# Mutating a nanobody against a PaaI family thioesterase

Target, a PaaI family thioesterase from Rhodovulum sulfidophilum: MEIAERHSNAEGRMHGGVIASLLDAACGLPVRFIAPETDLVRAVTLTLSVSYIAAPKGPRVRATGRITGGGHRLVFSSGEVRDTDGRLIATATGSFKRLAPAAPGPTSKEPT

Starting nanobody, numbered sequentially along the chain: EVQLVESGGGLVQAGGSLRLSCVASGITFGNGLLAWYRQPPGNERDWVATIEGVIEVYADSVKGRFTVSRDNAKNTLYLQMNSLEPEDTATYYCWDRRNNIWGQGTLVTVSS

Folding the sequences together gives this model.
């Protein structure tokens, strides 16, 4: 099993490593997506604490994330994974560091 | 020719519901990052919701009332808007990050 080899989690339950990776992405997305701009900010995960609540009943899940605090550079976020019936599968809290942009933003952002 | 076409806007009473659609042609959405934005009359564009893969994130002003979803078989992005308020009045745009393409917008007017 590729997932078991990379993350060493039990097979048959959307392996815990896969769930942790999904929560990292879900918690991180609001940190990287700063509206109204369309240039996503680069960010790195500093901490991620995952709580595994229940096994998913099937292969399909939904994930959400939201910013819970912090400032411009250090941001705190939380996230959830639920199955299609709304059953809570796992939660996370995390901290993220926004990275400085690589270049100034001379690029226009506009609706068309 | 690549384009996004929004539909489903209109006049609705406060407390009502609308479902917006955004159909892509010339590209396939897949699991990429797609977003809804809105521009209230006389104001700057605001971010509403984003979907990437199975991850959904929402602006605080719409969380719990709006749901973003995608149907890859129909190459369509949706925004289900419930419990609409007059402050939700805006032109709604879909955005495809990969191609950096916007739709032309669909007007939603919420009357009291």
């Amino acid at each position: 099993m590729e997932i078991a080899e990379r993350h060493s989690n039990a097979e048959g339950r959307m392996h815990g490593g896969v769930i942790a990776s999904l929560l990292d992405a879900a918690c991180g997305l609001p940190v990287r997506f700063i509206a109204p701009e369309t240039d996503l900010v680069r960010a790195v995960t500093l901490t991620l604490s995952v709580s595994y609540i229940a096994a998913p009943k099937g292969p399909r899940v939904r994930a959400t994330g939201r910013i819970t605090g912090g400032g411009h550079r250090l941001v705190f976020s939380s996230g959830e994974v639920r199955d299609t019936d709304g059953r809570l599968i796992a939660t996370a809290t995390g901290s993220f560091k926004r990275l400085a942009p690589a270049a100034p933003g001379p690029t226009s952002k506009e609706p068309t | 020719e690549v384009q996004l076409v929004e539909s489903g806007g209109g006049l609705v009473q406060a407390g009502g519901s609308l479902r917006l659609s955004c159909v892509a042609s010339g590209i396939t959405f897949g699991n990429g990052l797609l977003a809804w934005y809105r521009q209230p009359p006389g104001n700057e564009r605001d971010w509403v919701a984003t979907i990437e893969g199975v991850i959904e994130v929402y602006a605080d002003s719409v969380k719990g009332r709006f749901t973003v979803s995608r149907d890859n078989a129909k190459n369509t992005l949706y925004l289900q808007m419930n419990s609409l308020e007059p402050e939700d009045t805006a032109t709604y745009y879909c955005w495809d990050r990969r191609n950096n393409i916007w739709g032309q917008g669909t007007l939603v007017t919420v009357s009291s």

All structures and binding effects described here were computed rather than measured.

## 1. p.Val54Leu and p.Arg97Phe

Binder Val54, in CDR2, rested on target Leu22 and made a backbone hydrogen bond with Ala63. Binder Arg97, in CDR3, lay against target Leu40, near the like charge of Arg32. Compared with the starting design, the first reference, this variant was predicted to bind far worse.

Leu54 kept the valine's contacts, while Phe97 only grazed target Leu40. Neither mutation could be blamed individually.

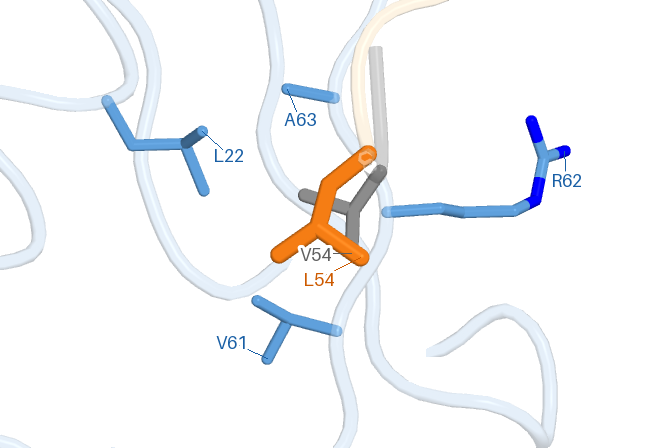
The p.Val54Leu site with target Leu22, Val61, Arg62 and Ala63; in close-ups, the old side chain is gray, the new one orange and the target blue. Throughout, dashed lines are the polar contacts of just the one model drawn; only those that persist from model to model count as bonds in the text.

## 2. p.Ile55His

Binder Ile55, in CDR2, packed against Leu22, Ala25 and Ala26 on a target helix. With histidine there, predicted binding fell sharply.

The variant could not be placed confidently on the target. A polar ring probably suited this hydrophobic patch poorly.

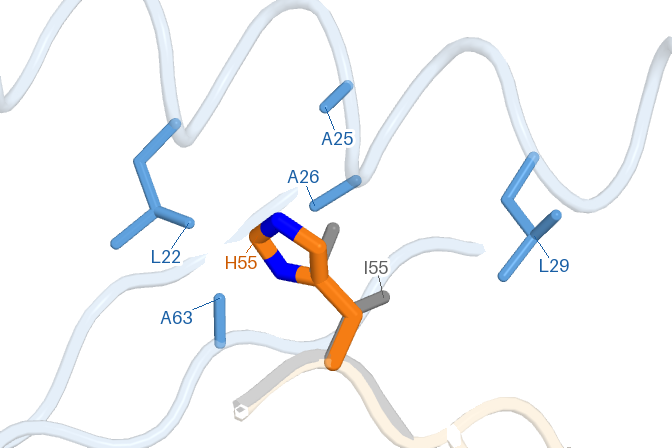
The p.Ile55His variant overlaid on the reference pose, with target Leu22, Ala25, Ala26 and Leu29.

## 3. p.Ile55Gln

Glutamine replaced the same isoleucine on target Leu22, Ala25 and Ala26. For this variant, computed binding was much lower.

Again no reliable pose emerged. Glutamine is flexible, but burying its amide among nonpolar side chains would likely cost hydrogen bonds to water and return little.

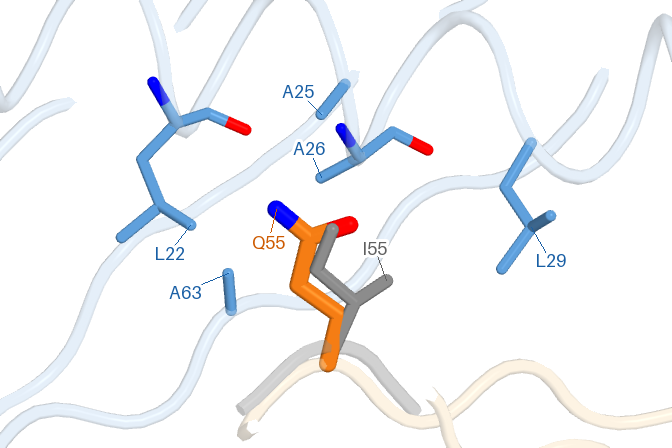
The p.Ile55Gln variant overlaid on the reference pose, with target Leu22, Ala25, Ala26 and Leu29.

## 4. p.Glu52Tyr

Binder Glu52, in CDR2, made only glancing contact with Leu29 of the target helix. The predicted consequence of tyrosine was a gain in binding, and this variant became the reference.

Tyr52 packed against target Leu29, its ring probably covering the leucine better than a carboxylate could. Elsewhere, binder Trp95 traded target Thr38 for Leu40, and binder Leu33 lost touch with target Phe33.

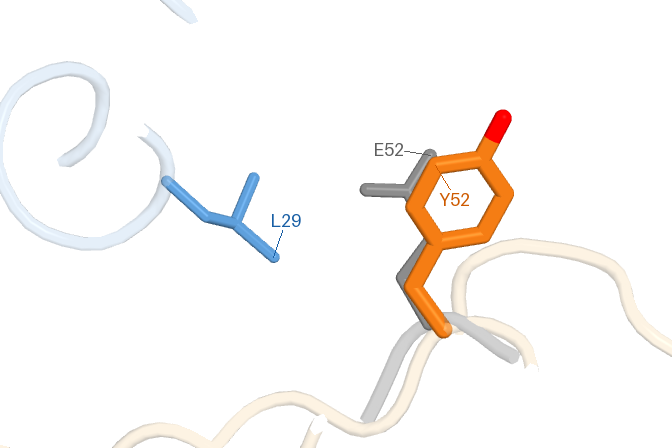
The p.Glu52Tyr site with target Leu29.

## 5. p.Tyr52Val

Valine replaced the new tyrosine lying on target Leu29. In the model, this disfavored binding, so Tyr52 stayed.

Val52 hardly reached the leucine, although binder Leu33 and Trp95 regained target Phe33 and Thr38, respectively. Hydrophobicity alone seemed insufficient without the reach of a ring.

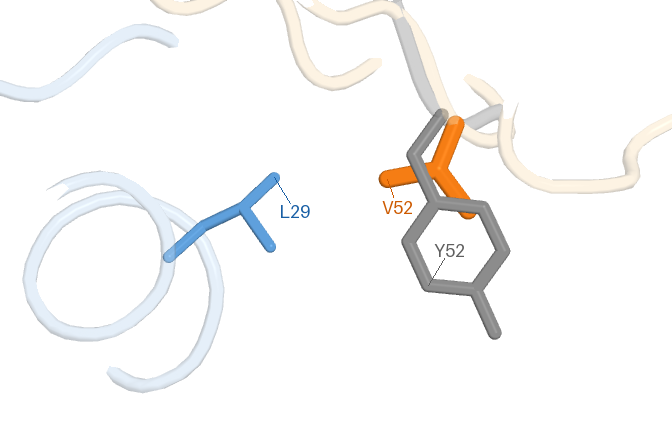
The p.Tyr52Val site with target Leu29.

## 6. p.Leu34Asn and p.Arg97Tyr

Binder Leu34, in CDR1, had no consistent target contact, while binder Arg97 lay on target Leu40 near Arg32. The variant was judged far worse than the reference in predicted binding.

Its pose was uncertain. Leu34 may have supported the nanobody's own fold, or the arginine may have been missed; the paired mutations left this unresolved.

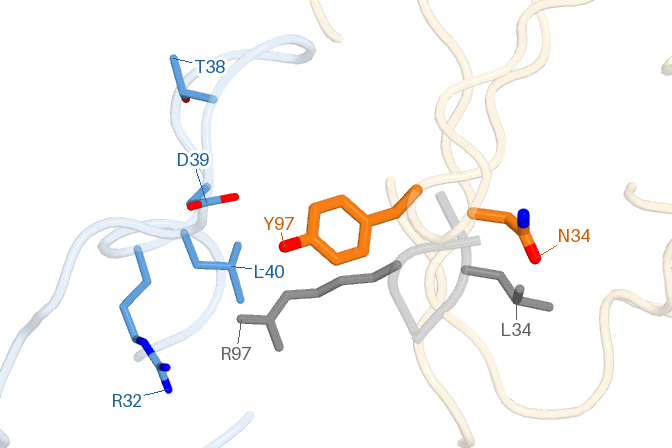
The variant carrying p.Arg97Tyr and p.Leu34Asn, with target Arg32, Thr38, Asp39 and Leu40.

## 7. p.Glu56Lys

Binder Glu56, in CDR2, made backbone hydrogen bonds with Ala63 and Thr64 on a target strand. When it became lysine, predicted binding dropped steeply.

No dependable pose was found. Lysine can make the same backbone bonds, so the likelier problem was its positive charge near target Arg62, with which Glu56 had formed a salt bridge in the starting design.

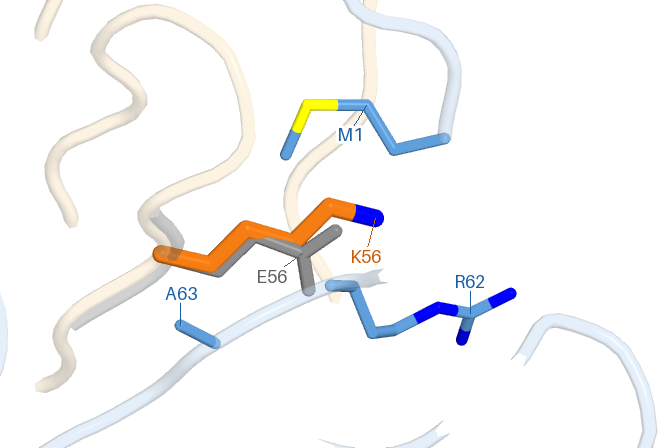
The p.Glu56Lys variant overlaid on the reference pose, with target Met1, Arg62 and Ala63.

## 8. p.Thr50Asp

Binder Thr50, in CDR2, sat against Phe33 in a target loop. With aspartate, modelled binding was much weaker.

The complex could not be modelled with confidence. Aspartate is close to threonine in size, but burying its charge beside a phenyl ring was probably costly.

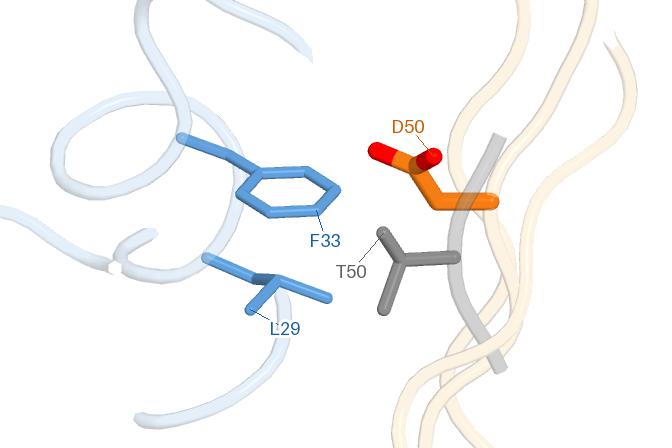
The p.Thr50Asp site with target Leu29 and Phe33.

## 9. p.Val54Ile

In the reference, binder Val54 touched target Ile3 and Leu22 and bonded to the backbone of Ala63. The predicted result of isoleucine was a large loss of binding.

Ile54 kept target Leu22 and Ala63 but not Ile3, and the pose shifted. Binder Leu33 regained target Phe33, while binder Glu56 lost its bond to target Thr64 and binder Trp95 left target Leu40. The shift may have mattered, but the contacts did not explain so large a penalty.

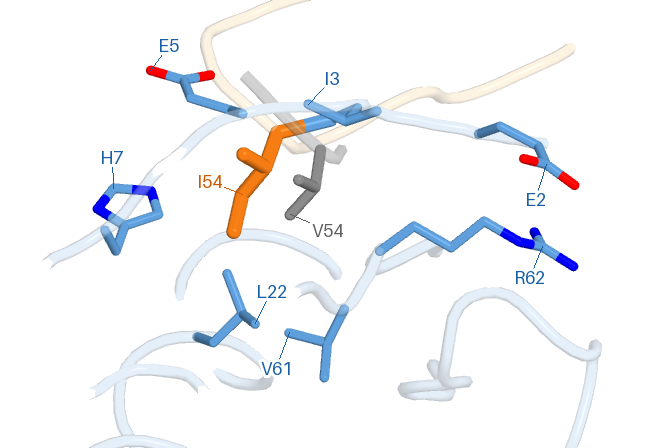
The p.Val54Ile site with target Ile3, Leu22, Val61 and Arg62.

## 10. p.Glu56Asp and p.Val57Trp

Binder Glu56 bonded through its backbone to target Ala63 and Thr64, and neighboring Val57 packed on target Leu29, Pro30 and Gly65. Together, the mutations were predicted to favor binding, and the variant became the reference.

The pose shifted. Asp56 formed a salt bridge with target Arg62, backbone bonds with Ala63 and Gly65, and both packed on and hydrogen-bonded to Thr64. Trp57 covered target Leu29, Pro30 and Phe33. Binder Tyr37, Trp47 and Thr50 left target Phe33, while binder Leu33 reached it. Binder Ala35 gained target Pro36, and binder Tyr37 a hydrogen bond to target Glu37.

The shorter acid may have fitted the strand better, and the indole may have buried more hydrophobic surface, but neither was tested alone.

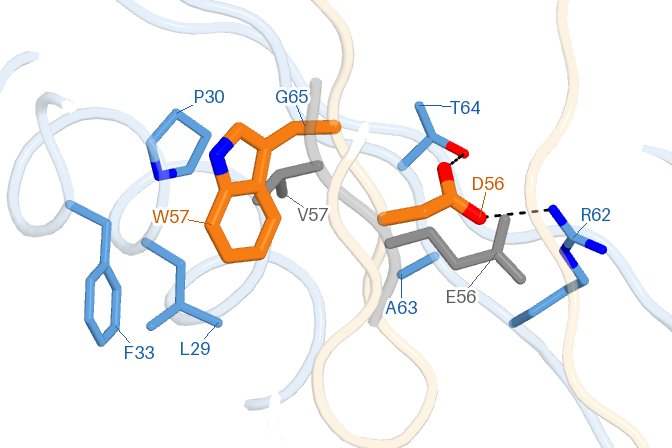
The p.Glu56Asp and p.Val57Trp sites with target Leu29, Pro30, Phe33 and Arg62 through Gly65.

## 11. p.Thr50Met

Binder Thr50 now only brushed target Pro36. The methionine variant's predicted binding was judged worse than the reference's.

Met50 reached target Phe33, and binder Asp56 gained a backbone bond to target Thr64. However, binder Ala35, Tyr52 and Tyr58 lost target Pro36, Phe33 and Thr64, respectively. The longer side chain seemed to win its contact at its neighbors' expense.

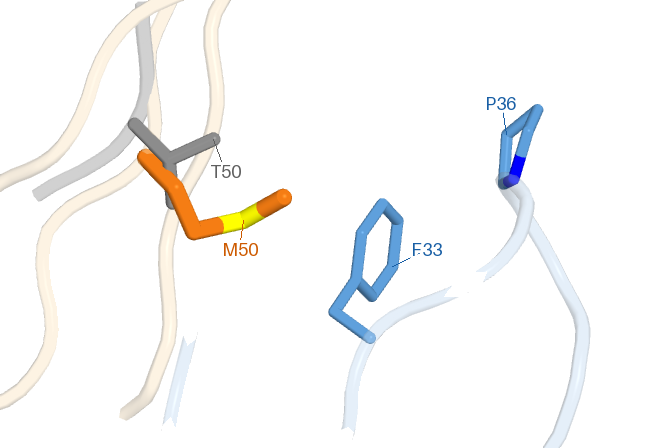
The p.Thr50Met site with target Phe33 and Pro36.

## 12. p.Val54Trp

Binder Val54 now lay against target Arg62, still bonded to the backbone of Ala63. With tryptophan, predicted binding stayed about the same, and the reference was kept.

Trp54 retained the backbone bond without packing on the target, suggesting that the main chain mattered most in this pose. Isoleucine had fared badly in an earlier reference, so no simple size rule described this position.

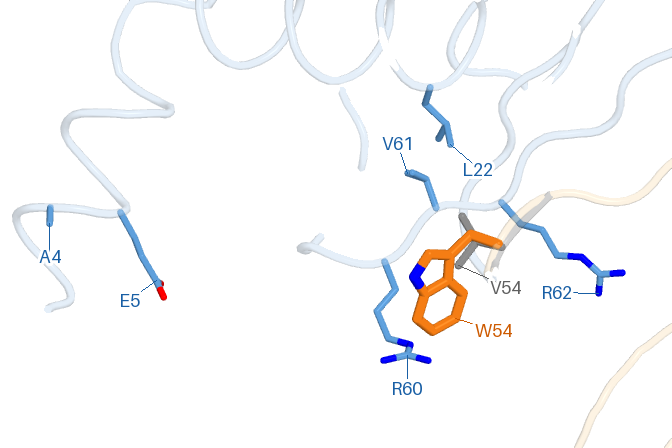
The p.Val54Trp site with target Leu22, Arg60, Val61 and Arg62.

## 13. p.Tyr52Phe

Binder Tyr52 packed against target Leu29 and Phe33. For phenylalanine, computed binding was essentially steady, and tyrosine was retained.

Phe52 made the same contacts, and binder Val54 picked up target Leu22. Alongside the glutamate and valine results, this suggested that the ring did the work and the hydroxyl was dispensable.

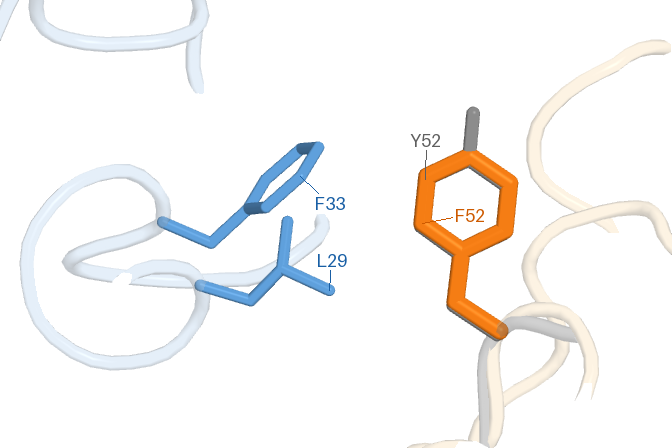
The p.Tyr52Phe site with target Leu29 and Phe33.

## 14. p.Trp95Tyr

Binder Trp95, in CDR3, rested on Pro36 and Glu37 of the target loop. The predicted effect of tyrosine was a gain in binding, making this variant the reference.

Tyr95 kept those contacts, and binder Leu33 now reached target Pro36 too. Aromatic rings pack well against proline, and the smaller ring perhaps let the loop settle more snugly.

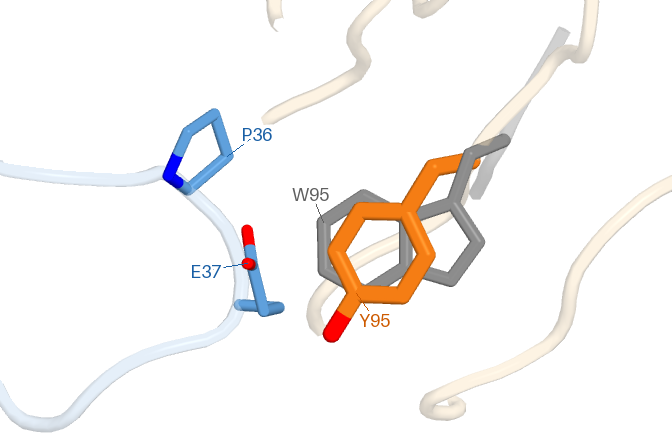
The p.Trp95Tyr site with target Pro36 and Glu37.

## 15. p.Thr50Leu

Leucine replaced binder Thr50, which still only skimmed target Pro36. The mutation strongly disfavored binding in the prediction.

No trustworthy pose resulted. As with methionine, extra bulk probably crowded the site: a light contact did not necessarily mean spare room.

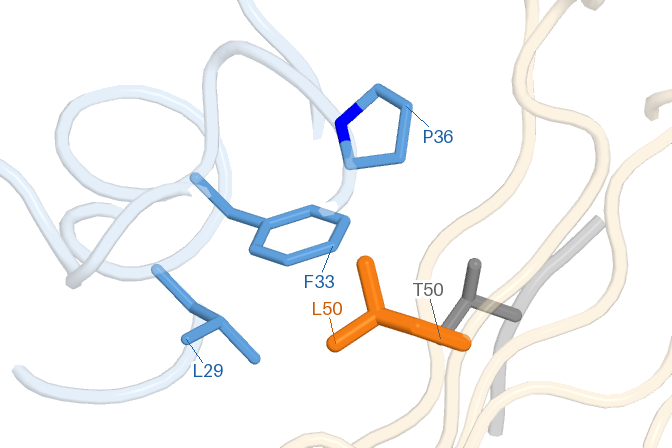
The p.Thr50Leu site with target Leu29, Phe33 and Pro36.

## 16. p.Tyr95Leu

Binder Tyr95 lay against target Pro36 and Glu37. The leucine variant was predicted to bind worse than the reference, so tyrosine remained.

Leu95 made no lasting target contact. Binder Leu33 and Ala35 also lost target Pro36, and binder Tyr37 lost its hydrogen bond to target Glu37. A flat ring appeared to support this whole cluster.

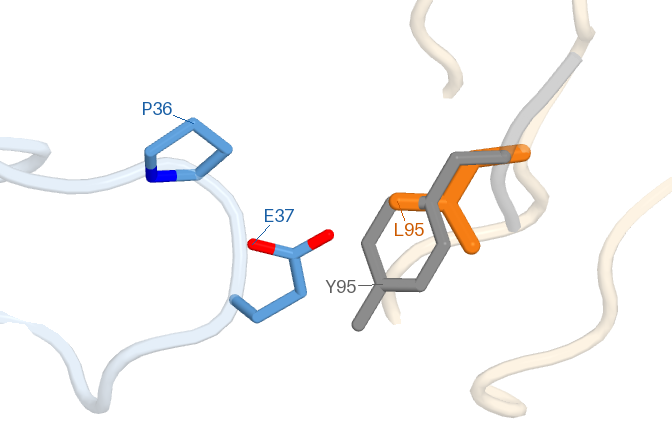
The p.Tyr95Leu site with target Pro36 and Glu37.

## 17. p.Arg97Met

Binder Arg97 now packed on target Phe33 and hydrogen-bonded to the backbone of Pro36 and Thr38. With methionine, predicted binding plunged.

The model gave no reliable placement. Methionine mimics arginine's nonpolar stem but cannot donate side-chain hydrogen bonds, which probably anchored the loop. The earlier variants lacking Arg97 also fared badly, though each carried another mutation.

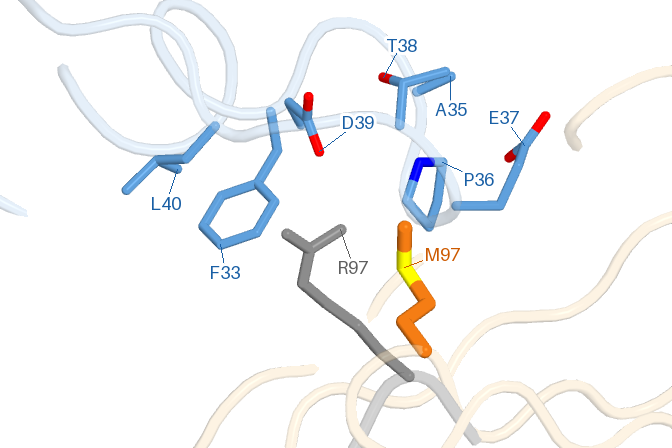
The p.Arg97Met variant overlaid on the reference pose, with target Phe33, Pro36, Glu37, Thr38 and Leu40.

## 18. p.Thr50Lys

Lysine replaced binder Thr50 at the edge of target Pro36. For this variant, modelled binding was far lower.

Lys50 hydrogen-bonded to the backbone of target Phe33, but binder Leu33, Ala35 and Trp47 all lost target Pro36. The new bond apparently could not repay the disrupted packing.

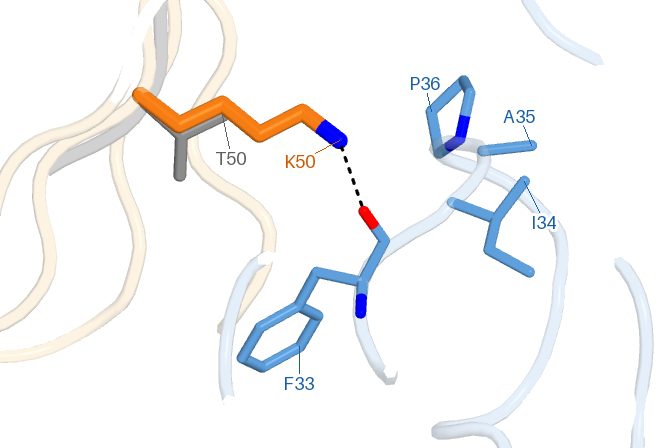
The p.Thr50Lys site with target Phe33, Ile34, Ala35 and Pro36.

## 19. p.Ile55Tyr

Binder Ile55 nestled among target Leu22, Ala25, Ala26 and Leu29. The predicted consequence of tyrosine was a severe loss of binding.

The pose was again uncertain. Tyrosine, like histidine and glutamine, brought a polar group and a different shape to a patch that seemed to suit a compact aliphatic side chain.

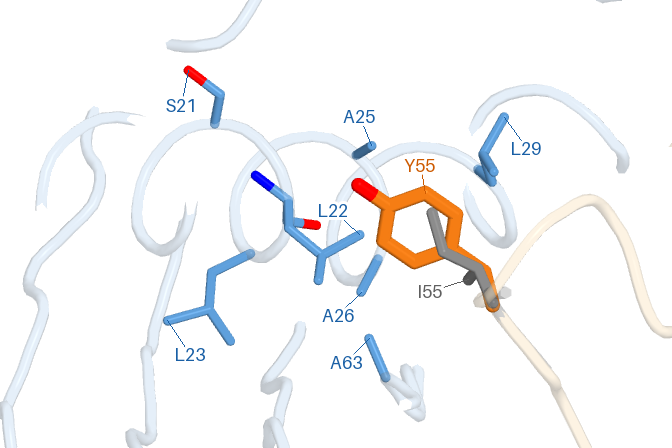
The p.Ile55Tyr variant overlaid on the reference pose, with target Leu22, Ala25, Ala26 and Leu29.

## The final design and what the target wants

The best design was variant 14, carrying p.Glu52Tyr, p.Glu56Asp, p.Val57Trp and p.Trp95Tyr. It was predicted to bind far better than the starting nanobody, with a confidently modelled interface.

Final sequence: EVQLVESGGGLVQAGGSLRLSCVASGITFGNGLLAWYRQPPGNERDWVATIYGVIDWYADSVKGRFTVSRDNAKNTLYLQMNSLEPEDTATYYCYDRRNNIWGQGTLVTVSS

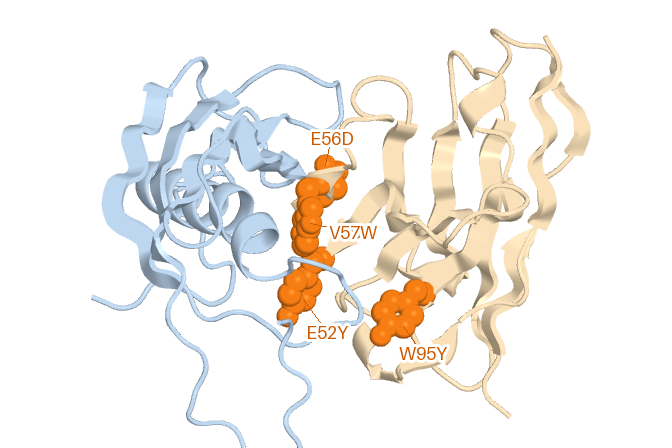
The final complex, with the target pale blue, the binder pale orange and the side chains that differ from the start as orange spheres.

On the target helix from Leu22 to Pro30 and the adjoining Phe33, the predictions favored hydrophobic cover: isoleucine at binder position 55 and an aromatic ring, tyrosine or phenylalanine, at 52. Along the target strand from Arg62 to Gly65, they favored backbone pairing through binder positions 54 and 56, with an acid at 56 facing target Arg62. Asp56 and Trp57, which joined the hydrophobic cover, were supported only as a pair.

At the target loop around Pro36, the predictions favored an aromatic residue at binder position 95, tyrosine above tryptophan, and arginine at 97 to bond with the target backbone. Binder Leu33, Ala35, Tyr37 and Trp47 completed the packing around that proline, and small, uncharged Thr50 outperformed every replacement.

The predictions argued against bulk or charge at binder position 50, polar or aromatic residues at 55, a positive charge at 56, aliphatic replacements for the rings at 52 and 95, and removal of Arg97. Even a conservative change, isoleucine at 54, was disfavored, and a new contact was no advantage when it came with the loss of neighboring ones.